Target, a cupredoxin domain-containing protein from Oceanisphaera (possibly a single domain of it): MNRRWIKILALLMTLVPVMGQAAPVRARLDDNGLQRVKIVAGSYFFQPDHIIVKVGVPVVLEVDTEAGIIPHSLVIWSPRMGIDVNERLATTSIIRFTPRATGQVPFYCEEKLIFFRSHQDRGMTGVLQVVE

Starting nanobody (VHH): QVQLQESGGGLVQAGGSLRLSCAVSGITLTPLFMYWYRQAPGKQRELVAIIIDYENAKYADSAKGRFTISRDNTKNTVYLQMDNLKPEDTAVYYCNARLLSSQYWGQGTQVTVSS

Here is the predicted structure of the unmutated complex.
Amino acid sequence: MNRRWIKILALLMTLVPVMGQAAPVRARLDDNGLQRVKIVAGSYFFQPDHIIVKVGVPVVLEVDTEAGIIPHSLVIWSPRMGIDVNERLATTSIIRFTPRATGQVPFYCEEKLIFFRSHQDRGMTGVLQVVE
Amino acid sequence: QVQLQESGGGLVQAGGSLRLSCAVSGITLTPLFMYWYRQAPGKQRELVAIIIDYENAKYADSAKGRFTISRDNTKNTVYLQMDNLKPEDTAVYYCNARLLSSQYWGQGTQVTVSS
């Protein structure tokens, strides 16, 4: 029994994918010339947590919260990039901004920044990458 | 492999100061979220300070006005300046970094404040 558990644990360690390497999600350009991304806000995550948008094109984030979730926020703040989002999330929230410079900016839920339960908790954080 | 190494802990008298450092190595992306936590014996680990990006700092109530988190823009190093230390600040201090959906912890540095 112990030898099988040891082998299973070792195999699982070698087969576990690196979760932080999921491909980024690029915003979809709609018929009105807006960059759209749908985001799901759960208790401990945003999905996707790595978003790519083009500079100078208006962005629309559609943020859906999971049912039964206490209110959360979405903060995206970069004066240099012209982004100033600080929104309390509803069941569905529509968030608009137009980035003015390229680079990276974190997005997060302010209420969940300090959350800590286990080494696998992700918090409610992500990265917005603005490209040419 | 991403590694965090704290330093700068030690024994200090109440009212004194310490500066903790957290060096991050083994990364290919700069972490945008860096944290200091602490854990006193018999207590839960608690947040002390957060630095988001390079300048956006947030503090627990127990740290406001006494502690300052900062980072070196040219190095992957985060600092915690602790002033006017109190015996209640005695704890192991841990650095934490978040890289997308992953988080990484240092092993901690002991801070002991004698009365």

The site spans target strand residues H50, P106, Y108, T125 and V127 and helical residues E110, L113 and I114. The nanobody covers it with mostly hydrophobic side chains, while its CDR3 also hydrogen-bonds to the target backbone at G20, H119 and D121. Numbering is sequential along each chain and follows no antibody scheme. All structures and effects on binding are computed rather than measured. Each candidate is built from and compared with the working design, the best so far.

## Candidate 1

L32T/F33V/S101K is predicted to diminish binding. In CDR1, L32 rests on target P106 and V127, and F33 spans target P106, Y108, L113 and T125; S101 in CDR3 hydrogen-bonds to the target's G20 backbone. The mutant cannot be placed reliably. Shrinking neighboring hydrophobic side chains may be responsible, but the mutations are not separated.

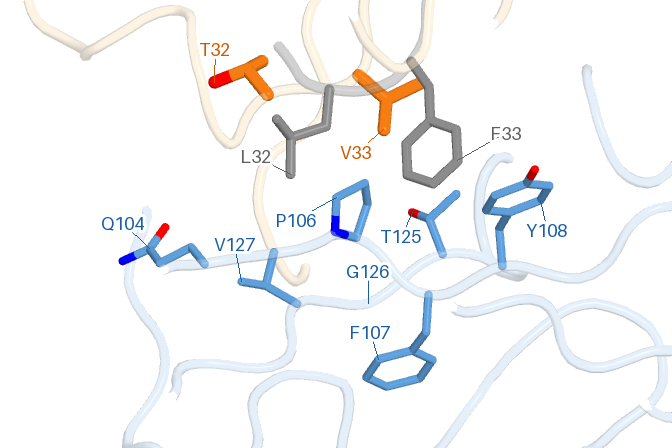
F33V and L32T near target P106, Y108 and V127, with old side chains gray, new ones orange and target residues blue. These views use one predicted model apiece and draw its polar contacts as dashes; the text goes by what most predictions agree on, which may be fewer bonds.

## Candidate 2

Q103N, in CDR3, leaves predicted affinity essentially unchanged. The glutamine lies against target H119 and hydrogen-bonds to the backbone of H119 and D121, whereas the shorter asparagine only grazes H119. Those bonds appear dispensable here, and the starting sequence is kept.

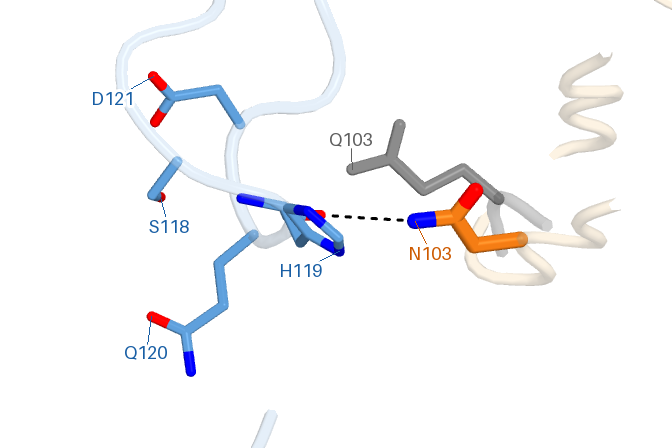
Q103N beside target H119 and D121.

## Candidate 3

With Q103H, predicted affinity is lower. The glutamine's contacts with target H119 and D121 give way to an uncertain binding mode. Since asparagine loses the hydrogen bonds at no evident cost, the bulkier, rigid imidazole is the likelier problem.

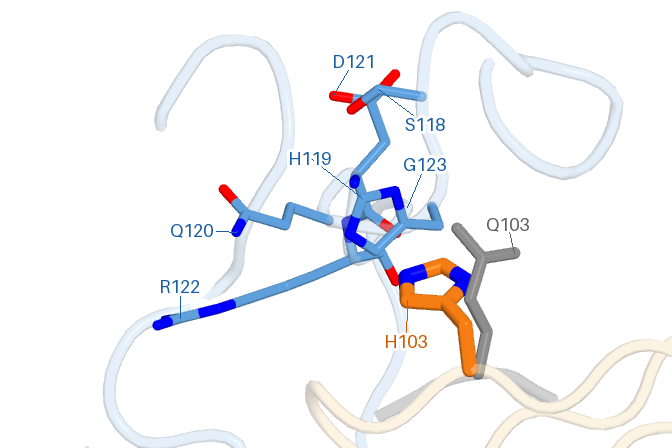
Q103H laid onto the earlier design's pose, near target H119 and D121.

## Candidate 4

R98E, also in CDR3, is disfavored by the calculation. The arginine donates a hydrogen bond to the backbone of target D121, and no dependable pose emerges with glutamate. A carboxylate cannot donate that bond and may be repelled by the aspartate.

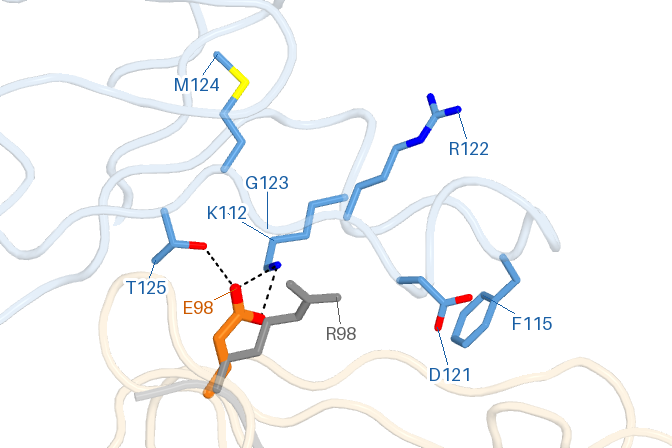
R98E near target D121 and R122.

## Candidate 5

L32F/M34T/Q103G makes little difference to predicted binding. CDR1 position 32 leaves target P106 and V127, position 34 has no lasting contact before or after, and glycine gives up the Q103 hydrogen bonds. The pose shifts, bringing nanobody L99 onto target V127. Gains and losses may cancel, and the set is not adopted.

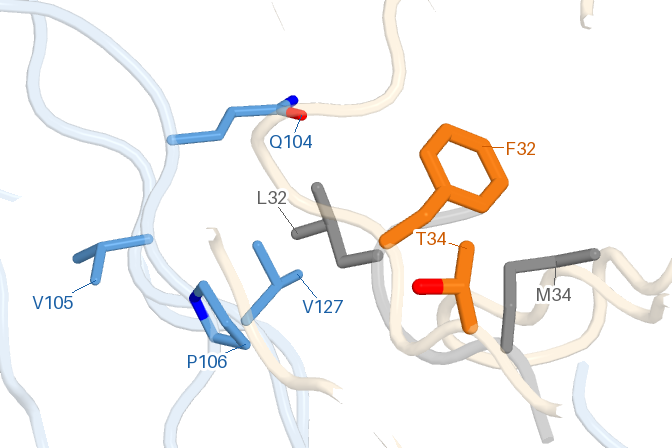
L32F and M34T with target Q104, V105, P106 and V127.

## Candidate 6

L32F alone is predicted to boost binding, and it enters the working design. The phenylalanine makes no persistent target contact, although the leucine touches P106 and V127. Meanwhile D53 in CDR2 gains packing against target W77. The benefit may be indirect, perhaps through the shape of CDR1, but the contacts do not establish this.

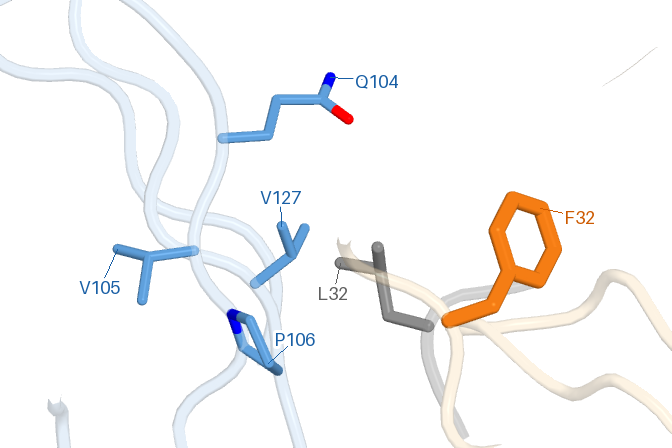
L32F near target P106 and V127.

## Candidate 7

P31T/I50Y/L99S is predicted to bind far more weakly. In the working design, P31 (CDR1) lies on target Q104 and P106, I50 (CDR2) on target L113 and I114, and L99 (CDR3) on target V127. The mutant has no well-defined pose. Each mutation puts a hydroxyl at a packing position, and tyrosine adds bulk, so any could contribute.

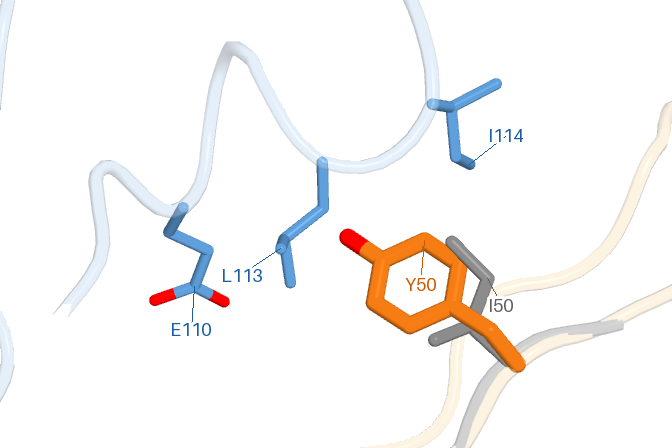
I50Y laid onto the earlier design's pose, with target E110, L113 and I114.

## Candidate 8

With F33L, the modelled interface deteriorates. Leucine keeps the contact with target P106 but no longer reaches Y108, L113 or T125. Hydrophobicity alone seems insufficient at this CDR1 position, where a broad ring can bridge the target's strand and helix residues.

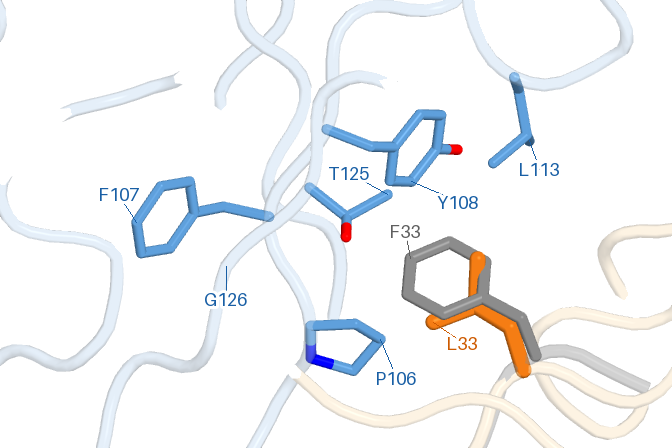
F33L among target P106, Y108, L113 and T125.

## Candidate 9

For D53F/K58Q/L100E, predicted affinity is much lower, and the complex cannot be modelled with confidence. The CDR2 mutations replace D53, which touches target W77, and K58, which forms a salt bridge with target E110 and lies along L113 and I114. In CDR3, L100 covers target D49, H50, G126 and V127. Losing the salt bridge and placing an acid near D49 are both plausible causes.

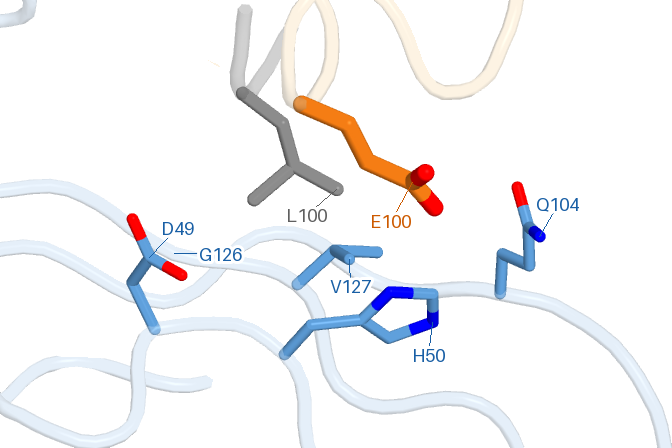
L100E laid onto the earlier design's pose, near target D49, H50 and V127.

## Candidate 10

Y35M/Y59F/R98F is favored by the calculation, and all three mutations are carried forward. F98 trades the arginine's hydrogen bond to target D121 for packing on target F116, which M35 in CDR1 also reaches, where tyrosine had no stable contact. CDR2 position 59 loses its marginal touch on target I114.

The pose shifts: framework Y37 packs against target F116 and hydrogen-bonds to its backbone, while nanobody L47 and I50 leave I114 and D53 leaves W77. The hydrophobic cluster around F116 may outweigh these losses, though no single mutation can be credited from this comparison.

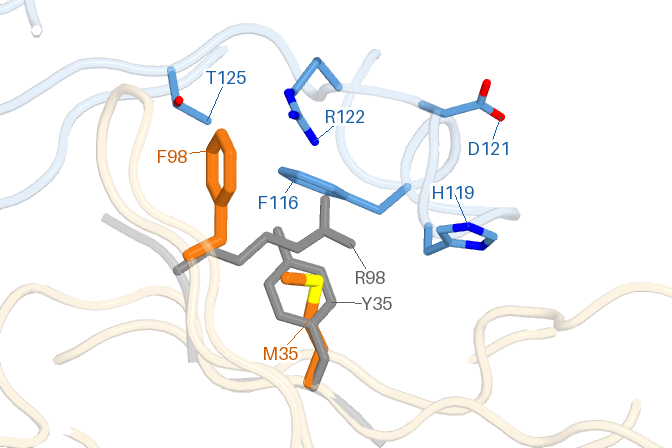
R98F and Y35M near target F116, H119 and D121.

## Candidate 11

F33I is predicted to bind more weakly. Isoleucine retains target P106, Y108 and L113 but loses T125. As the pose shifts, nanobody M35 and Y37 engage target L113 and Q44 hydrogen-bonds to target R117. CDR2, however, loses the contacts of I50 with L113, N56 with Y108 and K58 with E110, suggesting that the ring at 33 helps keep that loop seated.

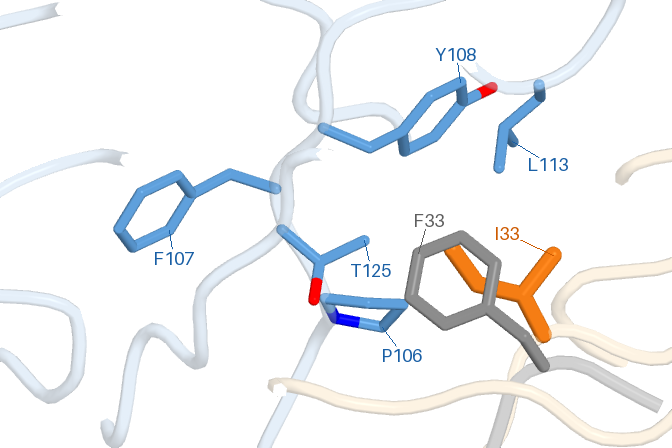
F33I beside target P106, Y108, L113 and T125.

## Candidate 12

Q103N, now on the L32F/Y35M/Y59F/R98F background, is predicted to bind far more tightly and joins the working design. The residue itself only exchanges a faint contact with target H119 for one with R117. The larger change is a shift in pose: nanobody M35 and Y37 leave target F116, M35 packs on R117, and Y37 hydrogen-bonds to the R117 backbone and lies against Q120.

The shorter amide may permit this arrangement, although its own contacts do not explain the gain. The same mutation is neutral in candidate 2, so its predicted value depends on the surrounding sequence.

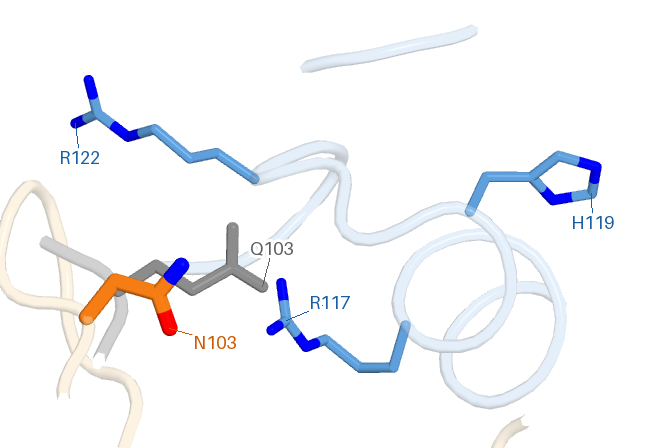
Q103N near target R117, H119 and R122.

## Candidate 13

The reversion F98R is strongly disfavored by the calculation. F98 now sits against target R117, R122 and T125. Arginine instead contacts F116 and H119 and regains its bond to the D121 backbone, while nanobody M35 and Y37 move from R117 back to F116. This isolates the value of phenylalanine in the present background, plausibly because a neutral ring can nestle between target arginines that would repel another positive charge.

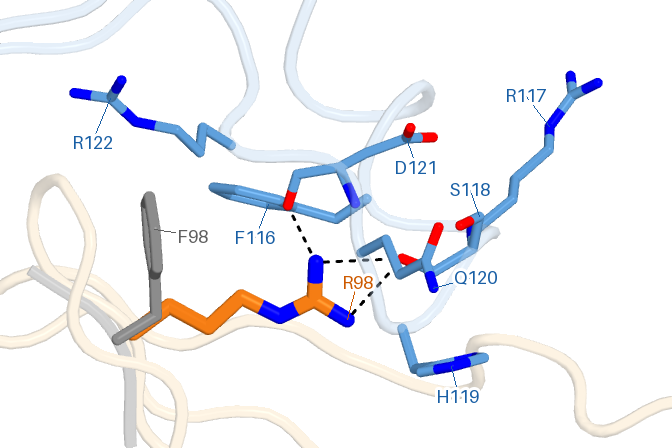
F98R with target F116, R117, H119, D121 and R122.

## Candidate 14

With D53L/N56L/S101K, the modelled interface deteriorates sharply. In CDR2, position 53 moves from target W77 to V105 and P106, and position 56 swaps its hydrogen bond to Y108 for packing on W77. K101 bonds to the target's G20 backbone, whereas serine bonds to Q21. The pose shifts, with nanobody F33 losing L113 and M35 and Y37 returning from R117 to F116. The added hydrophobic contacts apparently fail to compensate, but individual effects are unresolved.

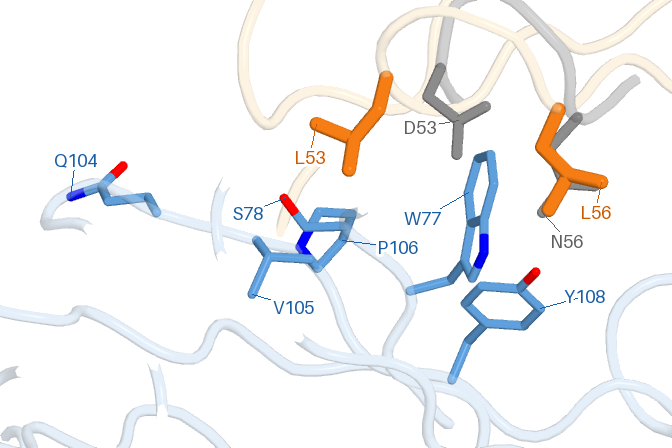
D53L and N56L near target W77, V105, P106 and Y108.

## Candidate 15

F33S is predicted to diminish binding greatly, and no reliable pose is found. A small polar side chain presumably leaves bare the surface that the ring covers across target P106, Y108, L113 and T125, in keeping with the milder losses for leucine and isoleucine.

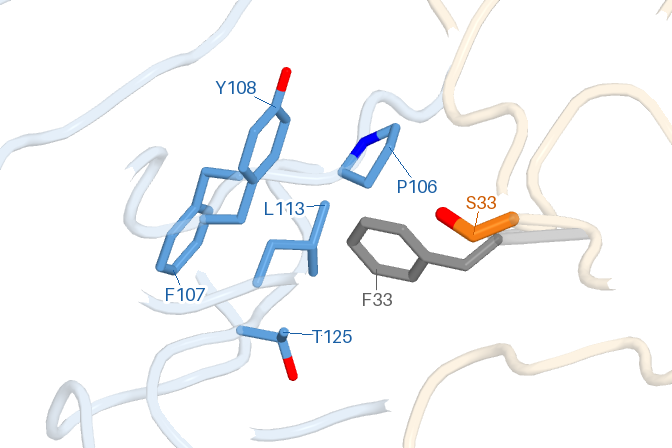
F33S laid onto the earlier design's pose, with target P106, Y108, L113 and T125.

## Candidate 16

Predicted affinity is lower with F98D. Aspartate forms salt bridges with target R117 and R122 but gives up the ring's packing on R117 and T125. Nanobody F33 gains R117, while P31, K58 and L100 lose target V105, L113 and D49, respectively. Matching the charge appears less useful than filling the space, perhaps because burying a carboxylate costs hydration.

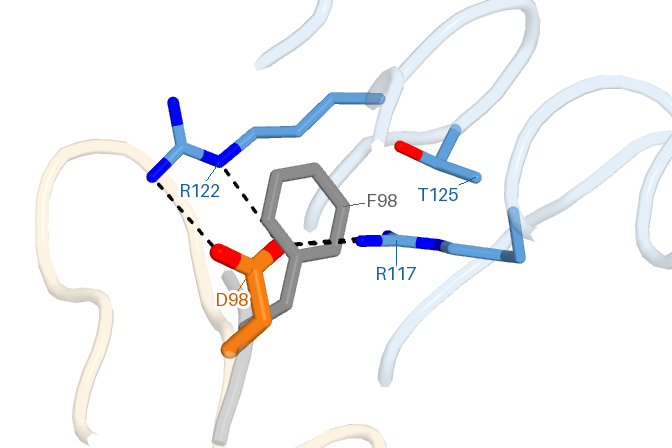
F98D with target R117, R122 and T125.

## Candidate 17

N96R/F98W/N103Y, all in CDR3, is predicted to bind much more weakly and adopts a different pose. N96 hydrogen-bonds to target R117, whereas arginine only brushes F116, D121 and R122. W98 leaves the target arginines for P106, T125, G126 and V127, and Y103 trades a light touch on R117 for packing on R122. Combined bulk or the added positive charge may disrupt the fit around R117.

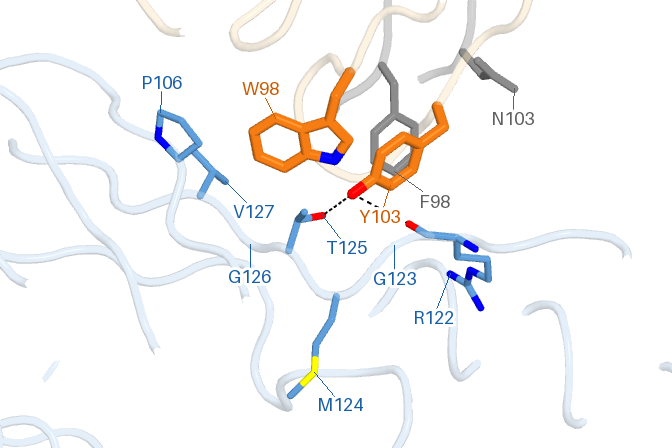
F98W and N103Y near target P106, R122, T125 and V127.

## Candidate 18

With L100G, predicted affinity falls steeply. The leucine packs against target Q21, D49, H50, G126 and V127, and its backbone hydrogen-bonds to R122; glycine offers only a backbone bond to T125. In the shifted pose, nanobody N56 gains target W77, but P31, M35 and Y37 lose packing on V105, R117 and Q120, respectively. The leucine probably anchors CDR3, and glycine may also loosen the loop.

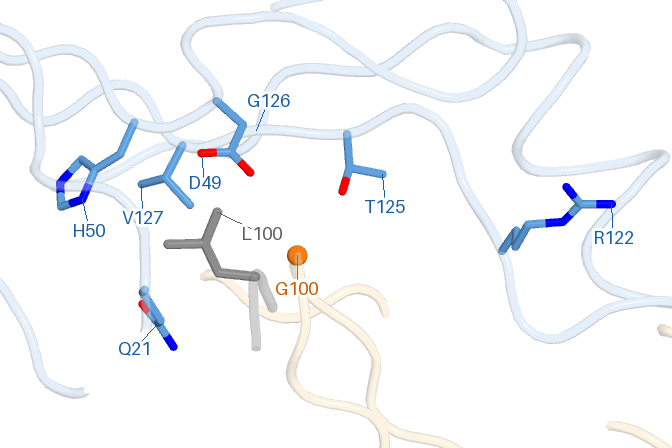
L100G near target D49, H50, R122, T125 and V127.

## Final design

The best design overall is candidate 12, carrying L32F/Y35M/Y59F/R98F/Q103N. It is predicted to bind far more tightly than the starting nanobody, with a confidently modelled interface.

Final sequence: QVQLQESGGGLVQAGGSLRLSCAVSGITLTPFFMMWYRQAPGKQRELVAIIIDYENAKFADSAKGRFTISRDNTKNTVYLQMDNLKPEDTAVYYCNAFLLSSNYWGQGTQVTVSS

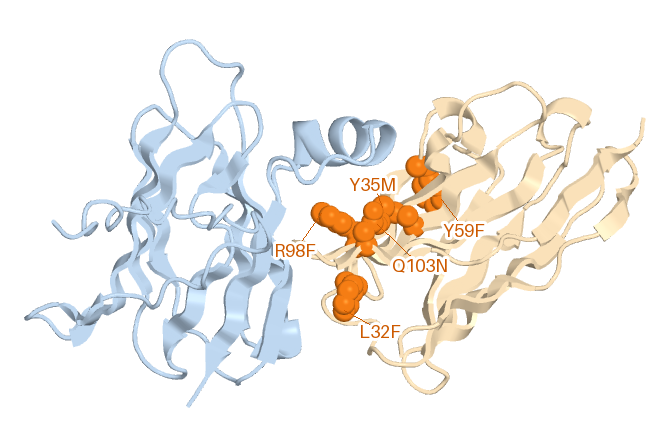
The final complex, with the target pale blue, the nanobody pale orange and side chains that differ from the start as orange spheres.

The predictions favor phenylalanine at nanobody position 33, across target P106, Y108, L113 and T125; phenylalanine at 98, against R117, R122 and T125; and leucine at 100, over H50, G126 and V127. They also favor the pose in which nanobody M35, Y37 and N96 gather around target R117, reached with the short amide N103. F32 helps without a steady contact of its own.

The favored design keeps aliphatic L47 and I50 on the target helix around I114, N56 bonded to target Y108, and K58 paired with target E110, although none of these is tested alone. The calculations argue against smaller or nonaromatic side chains at 33, either charge in place of F98, glycine at 100 and, in the starting background, histidine at 103. Overall, they favor well-fitted hydrophobic packing supported by polar contacts, and new salt bridges or hydrogen bonds do not make up for losing that packing.